Minibinder substitutions against a Pseudomonas DUF1795 domain-containing protein

An arginine on one of its strands marked the site on the target, a DUF1795 domain-containing protein from Pseudomonas. The starting design, a 90-residue minibinder, lay against this arginine and across a neighboring helix. All structures and outcomes here were computed, not measured.

Target sequence: MRSSSIYDRLAQRRQTPEPAPEQPPQAPEAAPPCPAPAAGLLREGANGVTLAGLLVALPEAYGVRGIEVTLERNGRPLALGLKKRPAPEQLGLDQAMDSLLASLEKRHADLRIVRRAPRQLAGHPAQQVDYLYRDGQQARHGRVVGALLPLAGGPRQWLSLSTVLDPNPAELAEWLIDFDAMLDELRLA

Starting design: RRRYRDLTFEEKLELLEEGLEEALEELPDVIEKFEAESDSDVEVVVDVYERPNGILVGRIKFTSDREVLYIYVPLKKNIEVSHFFILAPR

The two are predicted to dock like this:
Amino acid sequence: MRSSSIYDRLAQRRQTPEPAPEQPPQAPEAAPPCPAPAAGLLREGANGVTLAGLLVALPEAYGVRGIEVTLERNGRPLALGLKKRPAPEQLGLDQAMDSLLASLEKRHADLRIVRRAPRQLAGHPAQQVDYLYRDGQQARHGRVVGALLPLAGGPRQWLSLSTVLDPNPAELAEWLIDFDAMLDELRLA
Amino acid sequence: RRRYRDLTFEEKLELLEEGLEEALEELPDVIEKFEAESDSDVEVVVDVYERPNGILVGRIKFTSDREVLYIYVPLKKNIEVSHFFILAPR
């Protein structure tokens, strides 16, 4: 409400590039207690996948590499993608994200990276990338967050979560705030 | 430990003000690139709005003749500020 001091500070700081201070220490939060198994819309198990209460048995040679969920907000669909694969032992986070971005650039010759920044995902280091591209005449804003996570007692997984929307600032901002809040609440089972 | 709902509006604004300053300190490369690529003077507007769930969001809007850079600074329910930006055509 009384934001005149904000404007004054903003004007001063806008003209003074300084080294960004380190964010507050990002100590990993203590792992939450392991809850009792919860029934969920989608669960990957050793012998299958549960989808909306249906068990889909998978043969032994098959594994789930990705899931795409269509959400609805205010009557409009939103896509949330999750992909995972085993990470080679020596794979670094920068290398994994570089490879993902190279694949995106191959798919979209006009791809423009607008930001690549660190964050946390389930208490582990991650990278977040925002990018723009065109799908025909339609402009798109994409976000992908990738991390190397120690899932389910196996080797580390390269996991990425992604979403793509039109760059309508009001709608995109509200979804990105909610998407960020969803990511902040993620935890390893 | 205090919860978001226990904060007064003025306490929330103080946290947002700090978050807006932090965003400017952490995104100088984004802002400088936007200004360098702009053919015109860049107009800057700062405002604050409240989401239906009661979360306050700070916004900095940089406008050029061709593009708009938005920086959003939501005050999260765990009383932390974060930021992100959106680049959109004018």

Each trial substituted binder residues in the working design, meaning the best one up to that point, and was compared with it.

1. R51Y replaced a first-strand arginine that formed salt bridges with target E174 and D178, hydrogen-bonded to the E174 backbone and packed on I177, though it lay near target R73. The variant was predicted to associate far less readily and was dropped. No reliable pose emerged. Tyrosine presumably could not replace a positive charge between two acids.

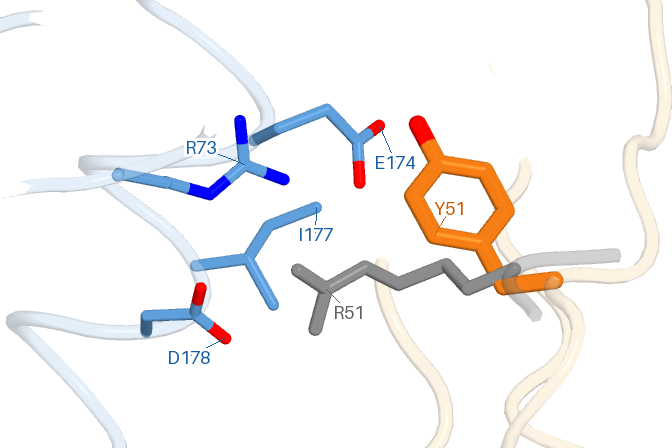
R51Y on the earlier pose near target R73, E174, I177 and D178, with the old side chain gray, the new one orange and target residues blue. These views use one predicted model apiece and draw its polar contacts as dashes; the text follows the consensus of the predictions, so the two can differ.

2. H83F changed a loop histidine that only grazed target R115. The modelled binding was far looser, and the variant was dropped. It had no dependable pose, which so faint an original contact did not explain.

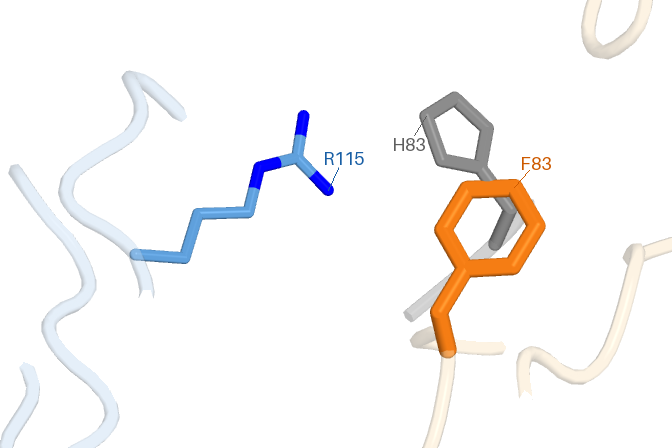
H83F on the earlier pose, beside target R115.

3. F85D changed a fourth-strand phenylalanine that packed on target V114 and R115. Carrying it, the binder was predicted to be much weaker, and it was set aside. The complex could not be placed with confidence. A short, charged side chain probably could not cover the valine and the arginine's aliphatic stem as the ring had.

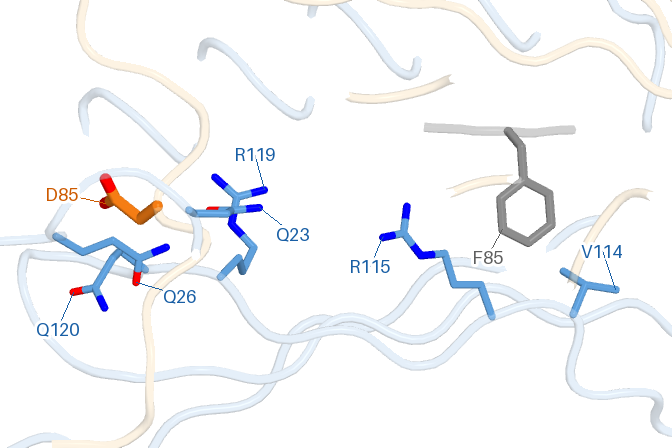
F85D on the earlier pose, with target Q23, Q26, V114, R115, R119 and Q120.

4. E26D/K33R/I79G changed a helix glutamate that brushed target R115, plus a helix lysine and a loop isoleucine without steady contacts. The variant was predicted to associate more readily and became the working design. In a shifted pose, binder D26 formed a salt bridge with target R115, binder R33 sat near the like-charged target R112, and G79 made no lasting contact. The shorter acid may have placed its charge better, but this trial isolated none of the three.

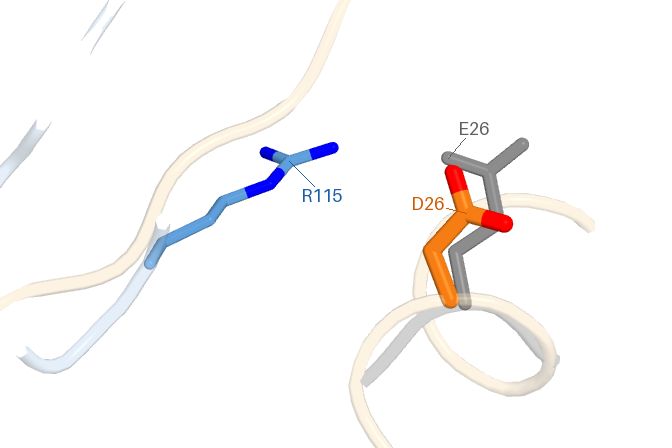
E26D beside target R115, with the old binder laid onto the new pose.

5. E35R reversed the charge of a loop glutamate that packed on target I6. It was computed to bind more loosely and was not kept. The arginine found no steady partner, and the pose moved, with binder E37 and E67 gaining salt bridges to target R112. Lost packing, or added positive charge near that arginine, may have outweighed them.

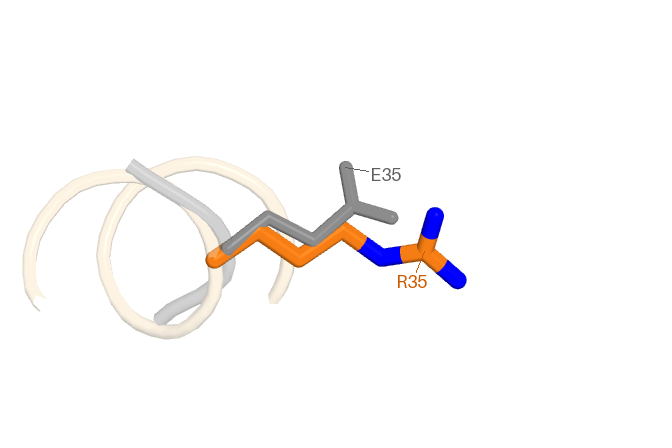
E35R, with the old binder laid onto the new pose and no target residue close enough to draw.

6. F9W/P28E/L87S changed two helix residues without steady contacts and a strand leucine that packed on target L132. The predicted strength was about the same, so the working design stayed. In a shifted pose, binder W9 packed on target P19, while E28 and S87 only skimmed target Y7 and P167. Binder E17 also paired with target R14, and binder H83 and I86 packed on target R115 and P169. These gains may have offset the missing leucine.

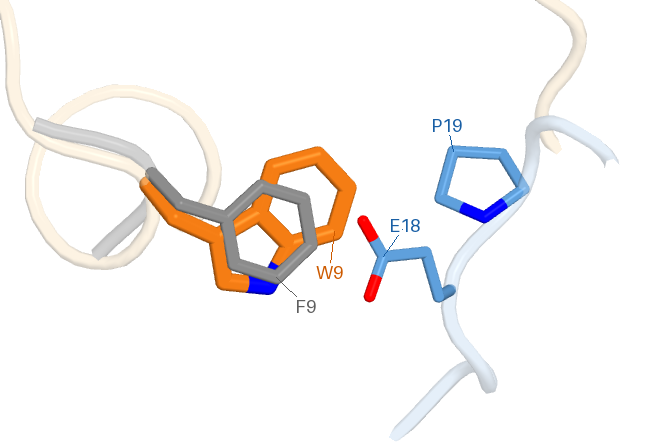
F9W with target E18 and P19, the old binder laid onto the new pose.

7. L13H/F62L/K76Q changed a helix leucine with no steady contact, a strand phenylalanine on target I6, and a loop lysine bridging target D180 and D184. The variant was predicted to associate about as readily and was not adopted. Binder H13 and L62 had no stable partners, and Q76 barely reached the two acids. As the pose shifted, binder L27 left target R115, but H83 packed there and binder E67 paired with target R112. Losses and gains may have balanced.

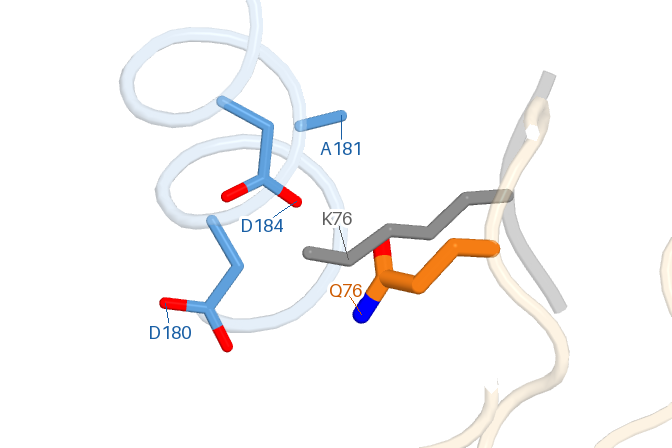
K76Q with target D180, A181 and D184.

8. D26A removed the helix aspartate paired with target R115. Modelled binding was looser, so D26 stayed. Alanine made no steady contact. This single substitution suggested that the salt bridge mattered and had contributed in trial 4.

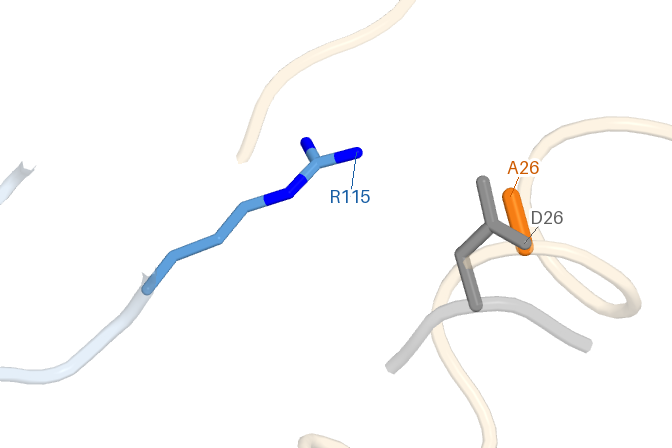
D26A beside target R115.

9. H83F was tried again, now that the histidine hydrogen-bonded to target R115, including through the backbone. Carrying it, the binder was predicted to be much stronger, and it became the working design. F83 packed on R115, plausibly laying its ring against the flat, positive guanidinium group. The pose shifted: binder R33 hydrogen-bonded to the target I113 backbone and binder E67 paired with target R112, while binder L27, V57 and F85 lost packing on target R115, I177 and V114, respectively. Given trial 2, the ring apparently helped only once the trial 4 substitutions had repositioned the binder.

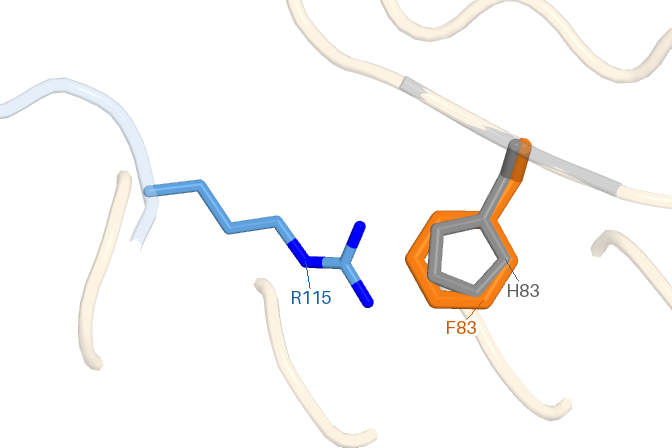
H83F beside target R115, with the old binder laid onto the new pose.

10. P28S changed a helix proline with no steady target contact. The variant was predicted to associate far less readily and was dropped. Serine barely met target Y7. The pose moved, restoring the V57 and F85 packing but breaking the binder's R33 and E67 links to target I113 and R112. The effect was probably indirect, through helix shape, and dependent on context, since P28E had been tolerated among the trial 6 substitutions.

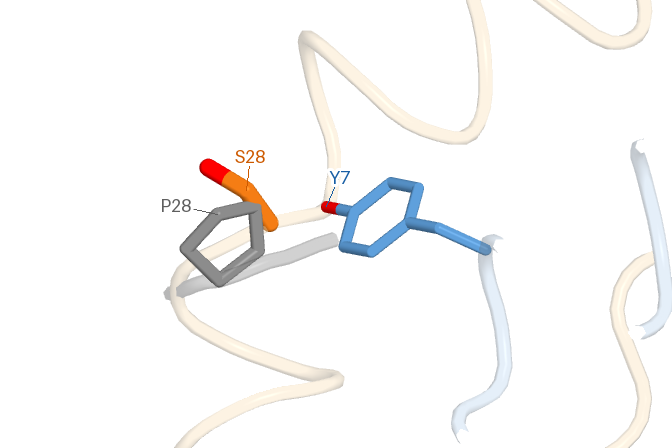
P28S near target Y7, with the old binder laid onto the new pose.

11. F9Y/L20I/P28S changed three helix residues: F9 packed on target R14, L20 on target I6, and P28 had no steady partner. Computed binding was far looser, and the set was discarded. In a shifted pose, binder Y9 lay on target P17, I20 lay on target L10, and S28 stayed free. The R33 and E67 links broke again, and binder F85 left target R115. P28S could have accounted for the loss, leaving the other two unresolved.

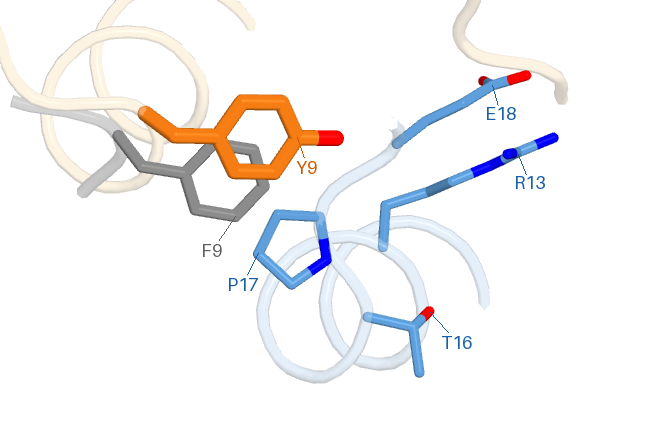
F9Y with target R13, T16, P17 and E18, the old binder laid onto the new pose.

12. K76L replaced the lysine bridging target D180 and D184. The binder was predicted to be about equally strong, and K76 was retained. Leucine made no steady contact, and the pose shifted. Together with trial 7, this suggested that these salt bridges added little, perhaps because water competed for them.

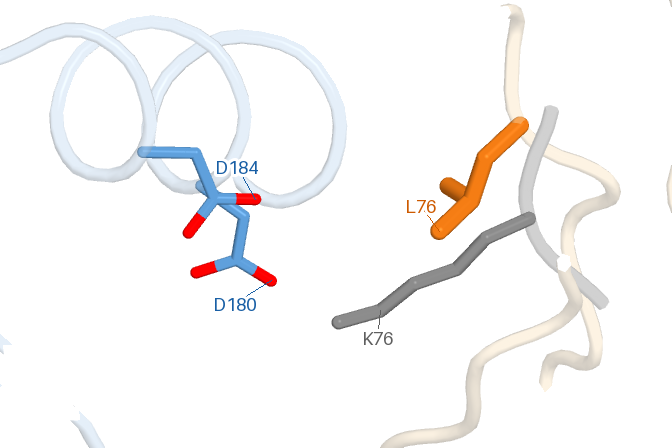
K76L with target D180 and D184.

13. E17W/V46Q/S64A changed a helix glutamate grazing target Y7, a strand valine packed on target R9, and a loop serine without steady contacts. The variant was predicted to associate more readily and became the working design. In the new pose, binder W17 packed on target S3 and R14, Q46 packed on target I6, and A64 remained free. Binder V57 also returned to target I177. Broader coverage of the target's N-terminal segment was a plausible reason, though no substitution was isolated.

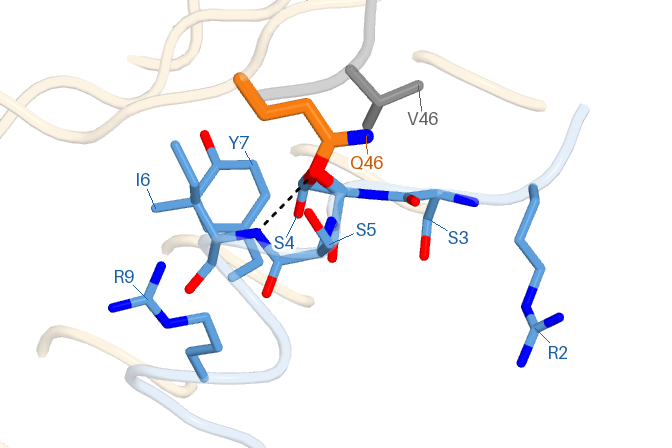
V46Q with target R2, S3, S4, S5, I6, Y7 and R9.

14. W17E/L20I/Q46V reversed the two substitutions that had contacted target S3, R14 and I6, and changed a helix leucine that brushed target S3. Modelled binding was looser, so the working design stayed. None of the new residues held a contact, and the shifted pose put binder R33 and K76 near the like-charged target R112 and R119. This fitted a role for W17 or Q46, although L20I could also have contributed.

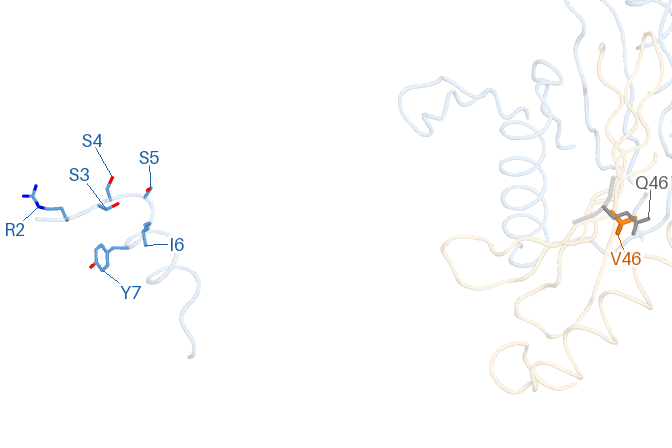
Q46V with target R2, S3, S4, S5, I6 and Y7.

15. R5L/L7Q/E35Q changed two loop residues without steady contacts and the glutamate that now packed on and formed a salt bridge with target R112. Carrying these, the binder was predicted to be weaker, and they were not kept. Binder L5 and Q7 stayed free, while Q35 packed on target S5 and I6 and hydrogen-bonded to the I6 backbone. The shifted pose also brought binder E21 to target R14 and binder L24 to target Y7. Losing the acid at 35 was a likely cause, in keeping with E35R, but it was not tested alone here.

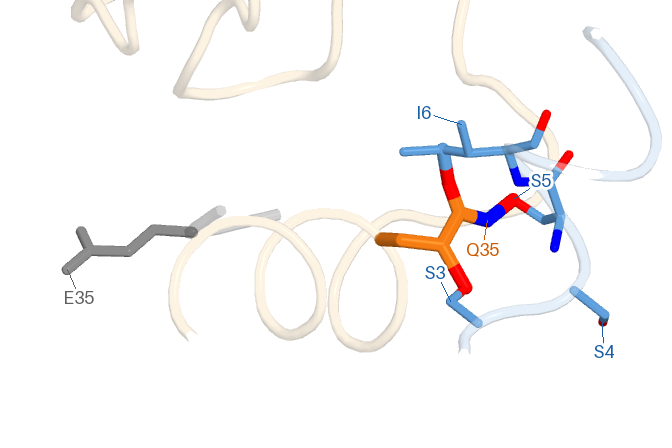
E35Q with target S3, S4, S5 and I6, the old binder laid onto the new pose.

The best design overall came from trial 13 and carried E17W/E26D/K33R/V46Q/S64A/I79G/H83F. It was predicted to bind far better than the starting design, with a confidently modelled interface.

Final design: RRRYRDLTFEEKLELLWEGLEEALEDLPDVIERFEAESDSDVEVVQDVYERPNGILVGRIKFTADREVLYIYVPLKKNGEVSFFFILAPR

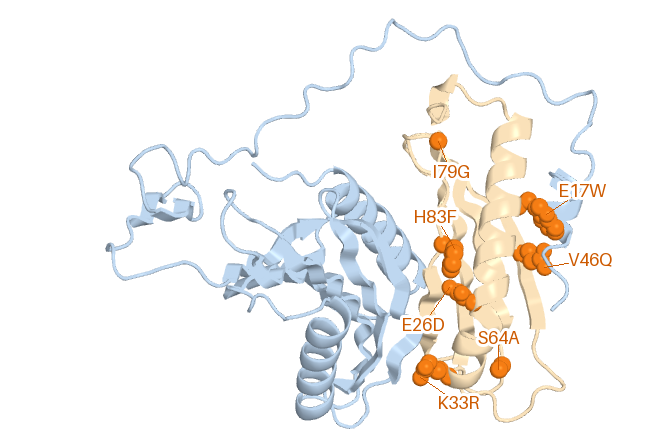
The final complex, with the target pale blue, the binder pale orange and side chains that differ from the start as orange spheres.

The predictions favored surrounding target R115 with a short acid at binder position 26 and aromatic rings at 83 and 85, with F83 helping only after trial 4. They also favored arginine at binder 51 facing target E174 and D178, and glutamate at 35, which joined binder E67 at target R112. Binder W17 and Q46 were favored as part of a set, covering target S3, R14 and I6. Binder Y70, Y72, P74, F84 and I86 supplied nonpolar packing along target P169, L172, A173, L176 and I177, though they were never substituted. Binder K76 appeared dispensable. The predictions argued against tyrosine at 51, aspartate at 85, removing the acid at 26 or 35, and serine in place of P28, even though that proline had no steady target contact.